Editing a minibinder against a rubrerythrin family protein

The target was a rubrerythrin family protein from Planctomycetota.

Target sequence: MTYSADNVLQIAMQMERLGQILYESLAHRSDNEQITALAAKLVEEEKKHLWTFQRMYYSLSIDRCGPKMTEEQLTTAAGKFYKLILPSIGEVRRIALSEDTSRVLAMAMQMESDSIAFYLTMTASPGDASVIRNIVEEEKKHLAALRKLIY

Starting binder: MSFLDGYSEEEREEAADRLMDFQKRKFRRANREQGLSREEKREIISFFHQMFAAPFPDYADEFLEKMEELMD

Backbone model:
């Protein structure tokens, strides 16, 4: 099984989508204005990250060459390791609907930590490398800001 | 090309530890939830080794030693 840029970018995009679900939930809670204000900001930053990874993904399809693997091979590879790396969207949605804000925050912080670690594995062109580094540093700032609100 | 080129040695070590901890957590969760066969454990460790060795080739042997402990 080959680790490929297409599979890694699909997982990164999904990490950003799952994070958005959690932050949208936090942004609509009335029990802590500091949490809701931070979460609203982080929803917008996660959308920018998703857009950035989407552009990288389409650029690979257009600029590099035709498919190196069949569509079925890519889907199978992504599906197999997708469940290893990511929680299911059903699990994330269930937590996002929870009345327990602490559970939503804990999952959001775990997603930020997981994103930082996973994005370290991304290889990229020189221009993309600096963009990925900036996203990693932004995710570290997100995690630090969330920790400050809890403690 | 690695975006890690701008990191200090300490930052690189922290990043490698973070990635290894992440991979251990995911491995342990999968084993706990499904009960991984020995073949499945090897497949996951091989995949994680590929992910780890690309950014951190200097720590790849240490990675394998620590992940083999999870084989039981």
């Amino acid at each position: 099984m080959t680790y490929s840029a297409d599979n890694v970018l699909q997982i990164a995009m999904q990490m950003e989508r799952l994070g958005q679900i959690l932050y949208e939930s936090l942004a609509h809670r009335s029990d802590n204005e500091q949490i809701t204000a931070l979460a609203a900001k982080l929803v917008e930053e996660e959308k920018k990250h998703l857009w950035t990874f989407q552009r990288m993904y389409y650029s690979l399809s257009i600029d590099r060459c035709g498919p190196k693997m069949t569509e079925e091979q890519l889907t199978t590879a992504a599906g197999k390791f997708y469940k290893l790396i990511l929680p299911s969207i059903g699990e994330v949605r269930r937590i996002a609907l929870s009345e327990d804000t602490s559970r939503v925050l804990a999952m959001a912080m775990q997603m930020e930590s997981d994103s930082i670690a996973f994005y370290l594995t991304m290889t990229a062109s020189p221009g993309d490398a600096s963009v990925i580094r900036n996203i990693v540093e932004e995710e570290k700032k997100h995690l630090a800001a969330l920790r400050k609100l809890i403690y | 090309m690695s975006f890690l080129d701008g990191y200090s040695e300490e930052e690189r070590e922290e990043a490698a530890d973070r990635l290894m901890d992440f991979q251990k957590r995911k491995f342990r969760r999968a084993n706990r939830e499904q009960g991984l066969s020995r073949e499945e454990k090897r497949e996951i460790i091989s995949f994680f080794h590929q992910m780890f060795a690309a950014p951190f080739p200097d720590y790849a042997d240490e990675f394998l030693e620590k992940m083999e402990e999870l084989m039981d």

All structures and outcomes here were computed, and none was measured in an experiment.

Trial 1. Bottom line on G6Q/F48I: poorer predicted binding than the starting binder, which remained the parent sequence (the best design so far). The new loop residue Q6 packed and hydrogen-bonded against target R133, but binder F3 lost its own hydrogen bond there. In helix 2, I48 met target F81 instead of L84, while binder I44 also left L84 and binder E43 lost its salt bridge to target K80. Losing cover over L84 may have outweighed the gains, though the edits were not separated.

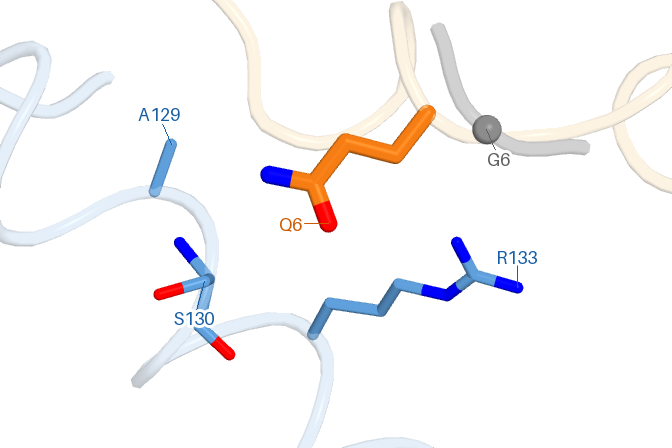
G6Q near target A129, S130 and R133, with the old side chain gray, the new one orange and target residues blue. The close-ups each come from a single predicted structure, whose polar contacts are dashed; a bond that most other predictions lack is treated as absent in the text.

Trial 2. Engineered into the parent sequence, F47L tightened predicted binding. Leucine at this helix 2 position kept the phenylalanine's contacts with target M1, Y3 and F81, and binder M51 now reached F81 too. The smaller side chain probably let its neighbor settle against that aromatic patch. F47L was carried forward.

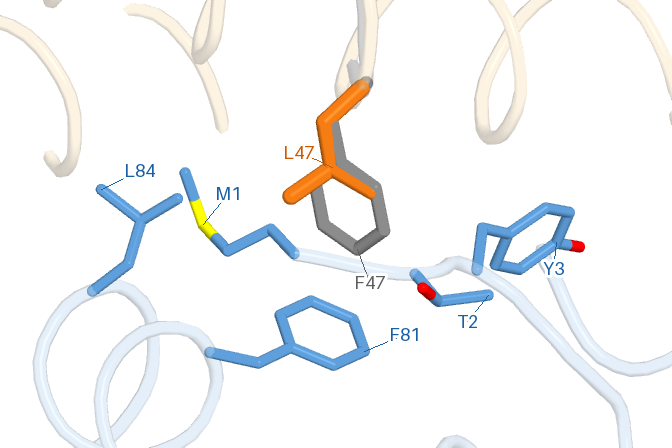
F47L with target M1, Y3, F81 and L84.

Trial 3. Taken as a pair, A30Y/D58E appeared to favor binding in the model, and both edits joined the parent sequence. In helix 1, alanine had only grazed target L84, whereas tyrosine lay against K83 and L84. An aromatic ring can cover both a leucine and the hydrocarbon stem of a lysine. Position 58, in helix 3, made no lasting target contact either way, so Y30 was the likelier contributor, although it was never tested alone.

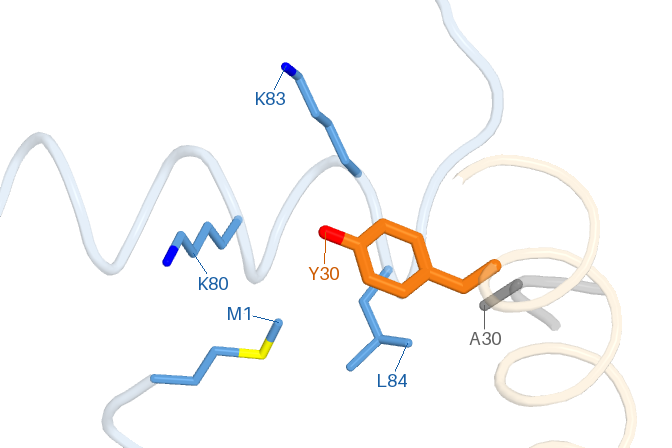
A30Y with target K80, K83 and L84.

Trial 4. Basically, M1L/R29L pushed predicted binding sharply downward. Binder M1 had made a backbone hydrogen bond with target A124, and R29, in helix 1, had bonded to the backbone of target K83. Both links vanished as the binder took a different pose, with L29 just brushing target I62. Leucine's side chain cannot hydrogen-bond, but either edit could have caused the move. The pair was dropped.

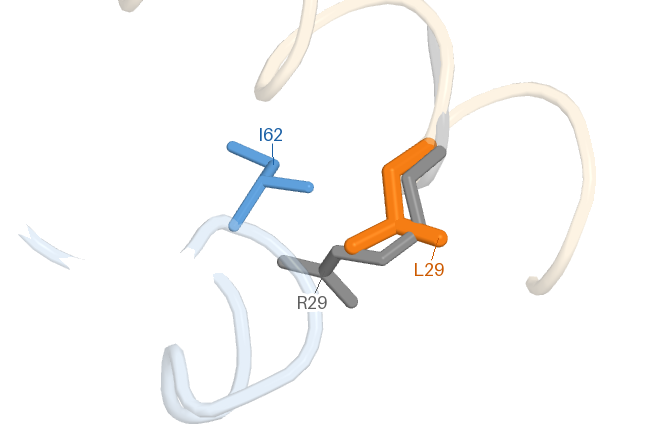
R29L near target I62, with the old binder laid onto the new pose.

Trial 5. With F48I added to the parent sequence, the complex was predicted to be much less stable. Binder F48 had rested on target L84 and I85, while isoleucine hardly reached L84. Hydrophobicity alone was evidently not enough, and the ring's reach and breadth seemed to matter. This also made F48I the likely liability in trial 1. F48 stayed.

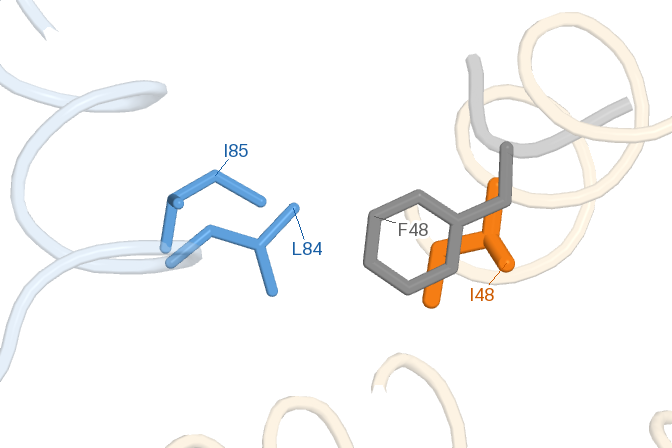
F48I with target L84 and I85.

Trial 6. R18I/R29E left predicted binding about unchanged and was not adopted. In helix 1, R18 had packed against target I116 and A117, and I18 covered A117 and L120 instead, trading one nonpolar contact for another. E29 gave up the hydrogen bond to the target K83 backbone and found no replacement. That bond therefore looked dispensable here, unless I18 compensated for it.

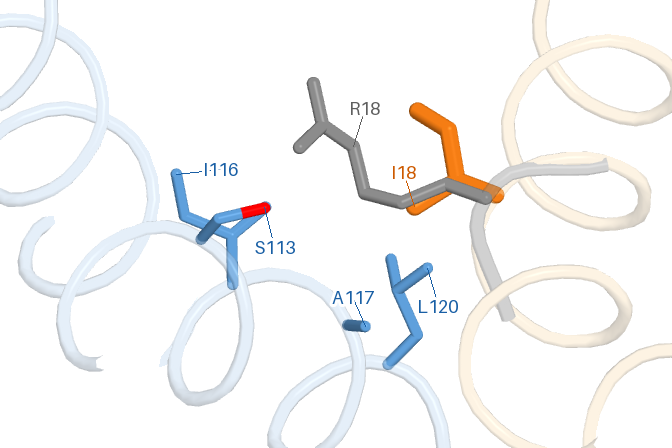
R18I with target S113, I116, A117 and L120.

Trial 7. Bottom line on R18M/M51I: far poorer predicted binding, so neither edit was kept. M18 shifted to target S113 and I116. In helix 2, M51 had spanned target Y3, F81, F118 and T121, but I51 held only Y3 and F81. Binder L19 and F52 picked up contacts, while binder F3 lost target V136 and binder A15 lost target L120. My inference is that the shorter, branched isoleucine could not bridge the patch, though R18M may have contributed.

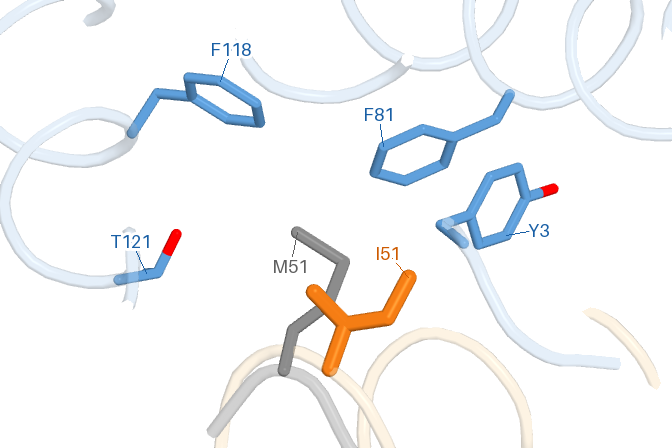
M51I with target Y3, F81, F118 and T121.

Trial 8. Introduced into the parent sequence, L4Y/I44A greatly loosened predicted binding and was discarded. Binder L4, in the opening loop, had packed on target L120, and I44, in helix 2, on target L84. Neither replacement kept a stable contact, and binder A15 also came off L120. Alanine was probably too short and tyrosine perhaps too bulky, but their shares of the loss are unknown.

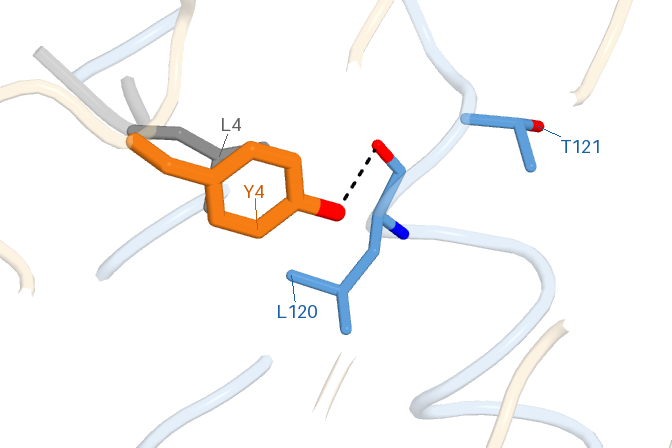
L4Y near target L120 and T121.

Trial 9. Taken on its own, F22I appeared to disfavor binding strongly in the model. From helix 1, the F22 ring had contacted target I85, D114, A117 and F118. With isoleucine, the binder could not be placed reliably, so there were no new contacts to interpret. The ring was probably a central anchor, and it was retained.

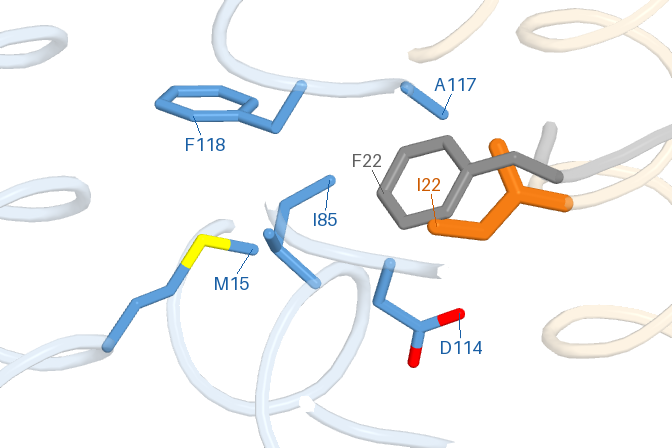
F22I with target I85, D114, A117 and F118.

Trial 10. Basically, R29A drove predicted binding a long way down and was rejected. Arginine's hydrogen bond to the target K83 backbone was removed, and no dependable pose emerged. Yet E29 had lacked that bond too and was tolerated alongside I18. The position may prefer a long polar side chain, but the contacts alone did not explain the difference.

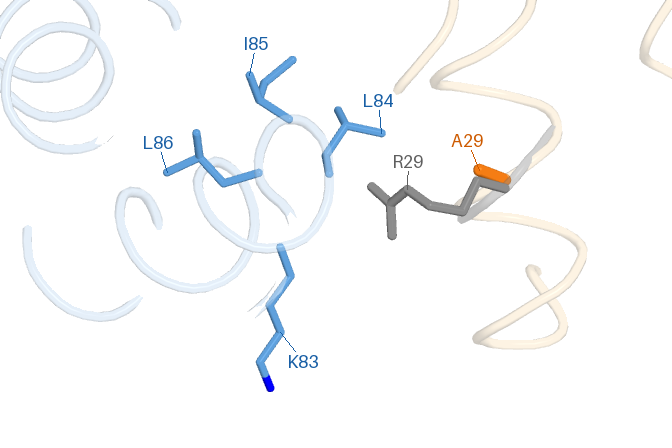
R29A near target K83, L84 and I85, with the variant laid onto the earlier design's pose.

Trial 11. Once the binder acquired A15T, the modelled complex was far less stable. A15, in helix 1, had sat against target L120. With threonine the binder docked differently, and T15 only skimmed target R55 and Y58. Threonine is larger, more polar and less suited to helices, any of which could have spoiled a close fit. Alanine stayed.

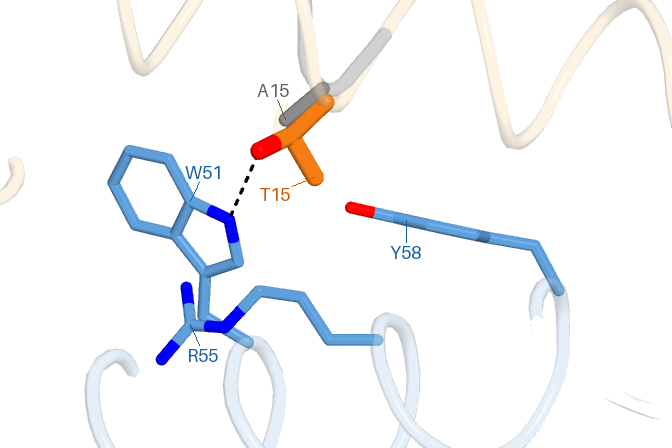
A15T near target W51, R55 and Y58, with the old binder laid onto the new pose.

Trial 12. L19I/R25F greatly weakened predicted binding and was set aside. In helix 1, L19 had packed on target T121 and R25 had formed a salt bridge with target D114. The variant gave no trustworthy pose. Phenylalanine cannot pair with an aspartate, which is a plausible cause, but the altered branching at position 19 could also have mattered.

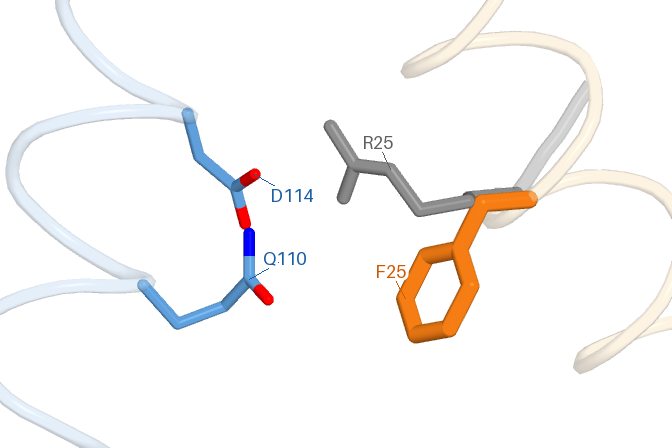
R25F near target Q110 and D114, with the variant laid onto the earlier design's pose.

Trial 13. Bottom line on L4F/P55Y: much poorer predicted binding, and the parent sequence stood. F4 still packed on target L120. Loop residue P55 had been in marginal contact with target L120 and T121, whereas Y55 packed on both and hydrogen-bonded to T123. Binder D5 also gained a backbone hydrogen bond with target R133. However, binder F3, A15 and M51 lost target A129, L120 and F81, respectively. The added rings may have displaced more useful packing than they supplied.

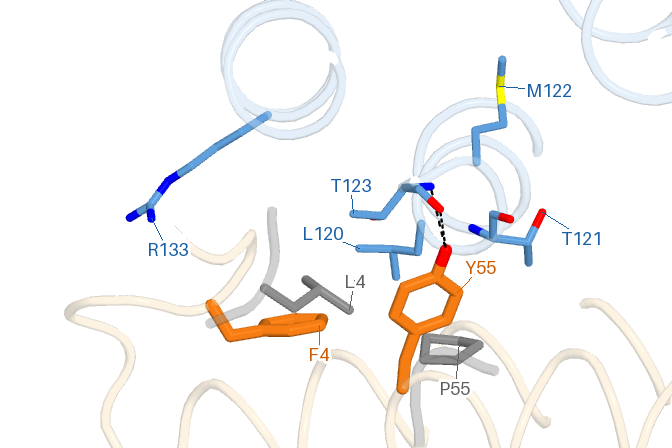
P55Y and L4F with target L120, T121, T123 and R133.

Trial 14. Built into the parent sequence, G6E/F22I loosened predicted binding severely and was not kept. Binder G6 had only grazed target R133, while F22 had filled the site around target I85 and F118. No reliable pose was found. F22I had done the same alone, so this said little about E6 beyond its failure to rescue the complex.

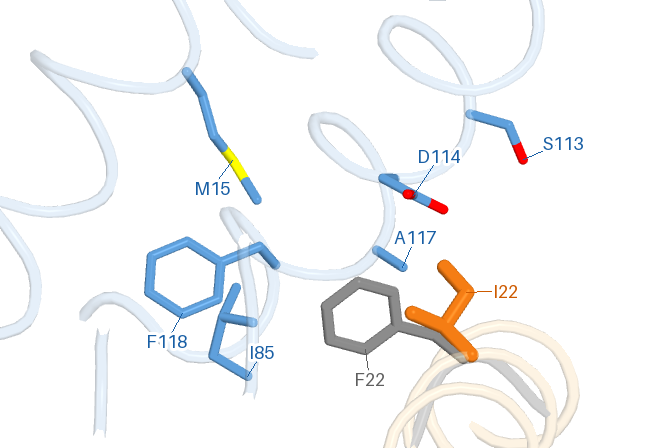
F22I near target I85, D114, A117 and F118, with the variant laid onto the earlier design's pose.

Trial 15. Taken together, F48K/A54K appeared strongly unfavorable for predicted binding and was dropped. K48 scarcely touched target L84, where the ring had covered L84 and I85. At the end of helix 2, K54 lost alanine's faint contact with target T123. Binder E33 also came near target E91, pairing like charges. As with isoleucine at position 48, the lost hydrophobic cover was a likely cause.

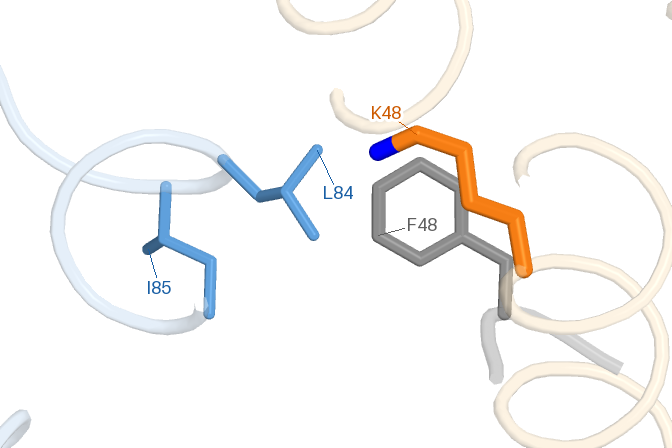
F48K with target L84 and I85.

Trial 16. Basically, L19F/F22S sent predicted binding steeply downward, so both original residues stayed. F19 kept target T121 and added A117, but S22 replaced the ring's broad packing with a hydrogen bond to target D114. Binder F48 also lost target I85, and binder M51 lost target T121. Neither the polar bond nor a ring one helical turn away seemed able to replace F22.

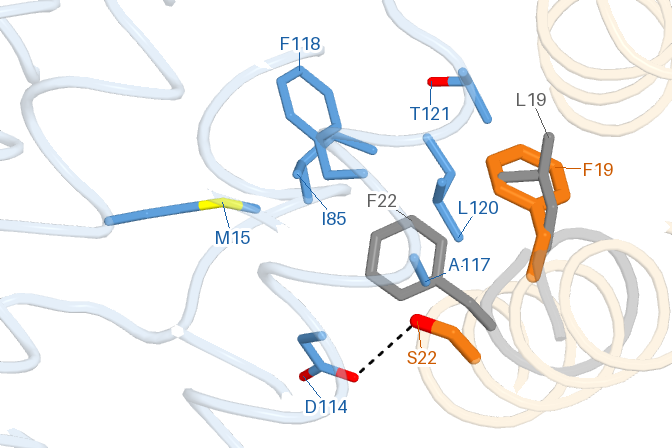
F22S and L19F with target I85, D114, A117, F118 and T121.

Trial 17. With L4V/Q23F, the complex was predicted to be more stable, and both edits entered the parent sequence. In helix 1, Q23 had made no persistent target contact, whereas F23 packed on target T121. V4 largely withdrew from target L120, which binder L19 now reached, and binder F3 lost its backbone hydrogen bond to target R133. Extra nonpolar packing around L120 and T121 probably outweighed the losses, though neither edit was isolated.

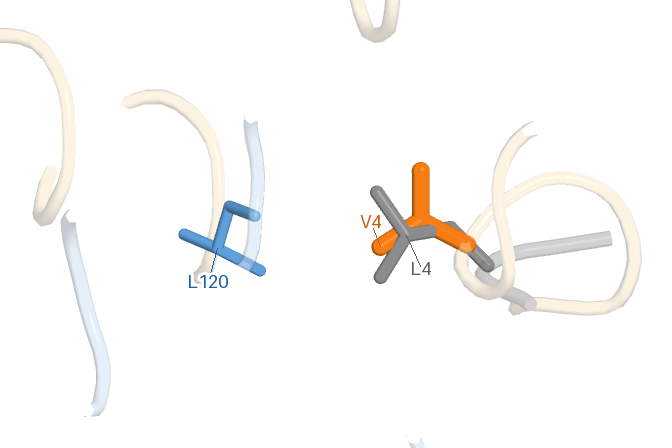
L4V beside target L120.

Trial 18. V4T/R18I left predicted binding essentially where it was, and the parent sequence was kept. T4, like valine, only brushed target L120, so a hydroxyl there seemed to cost little. I18 kept target A117 but lost I116. Together with trial 6, this suggested that position 18 did not need a positive charge.

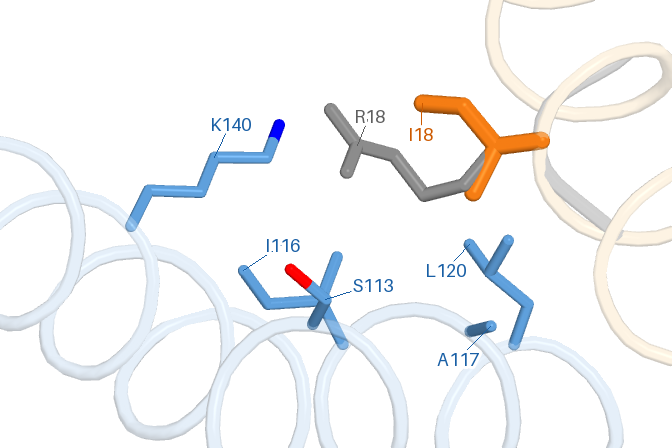
R18I with target I116, A117 and L120.

Trial 19. Bottom line on Y7E/I44L: poorer predicted binding, so it was not carried forward. Loop residue Y7 had lightly touched target E137 and K140, while E7 formed a salt bridge with target R133. L44 still packed on target L84, but binder F48 lost both L84 and I85, and binder F3 lost target Y119. The salt bridge apparently did not repay that packing, and the neighboring change at position 44 may have been what disturbed F48.

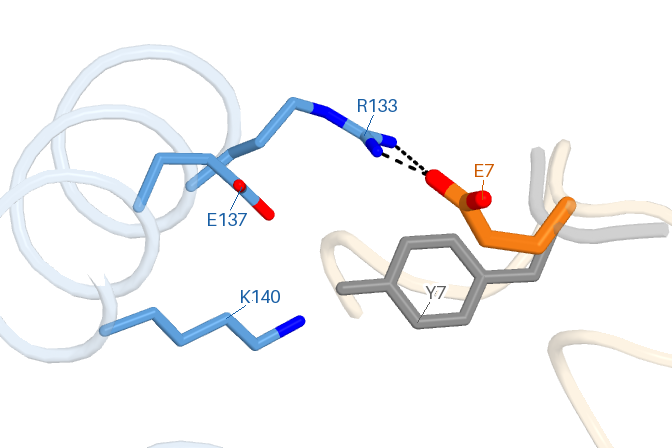
Y7E with target R133, E137 and K140.

The best design overall came from trial 17 and carried L4V/Q23F/A30Y/F47L/D58E. It was predicted to bind far better than the starting binder, with a confidently modelled interface.

Final binder: MSFVDGYSEEEREEAADRLMDFFKRKFRRYNREQGLSREEKREIISLFHQMFAAPFPEYADEFLEKMEELMD

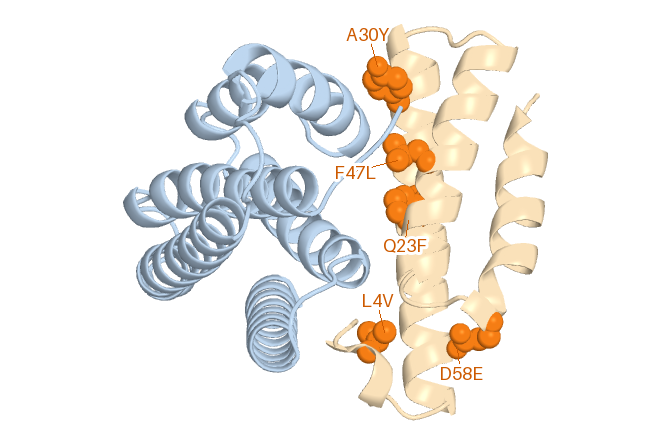
The whole final complex, with the target pale blue, the binder pale orange and the side chains that differ from the start as orange spheres.

For this target, the predictions favor broad hydrophobic packing with a few polar links. The core wants phenylalanine at binder position 22, against target I85, A117 and F118, and at 48, over target L84 and I85. Binder L47 and a long, flexible M51 suit target Y3 and F81. Around target L120 and T121, the favored designs had a small A15, L19 and an aromatic F23. Binder I44 and Y30 covered target L84, and binder F3, never edited, packed among target L120, I132 and V136.

The favored polar residues are binder R25 and K26, which paired with target D114, and R29, which bonded to the target backbone at K83 and L84. Positions 4 and 18 had some latitude, accepting threonine and isoleucine, respectively.

The predictions argue against replacing the rings at binder positions 22 and 48, enlarging A15, or trimming R29 to alanine. On the weaker evidence of paired edits, they also disfavor aromatics at position 4, shorter side chains at 44 and 51, and removing the charge at 25. New hydrogen bonds or salt bridges did not pay when established packing was lost with them.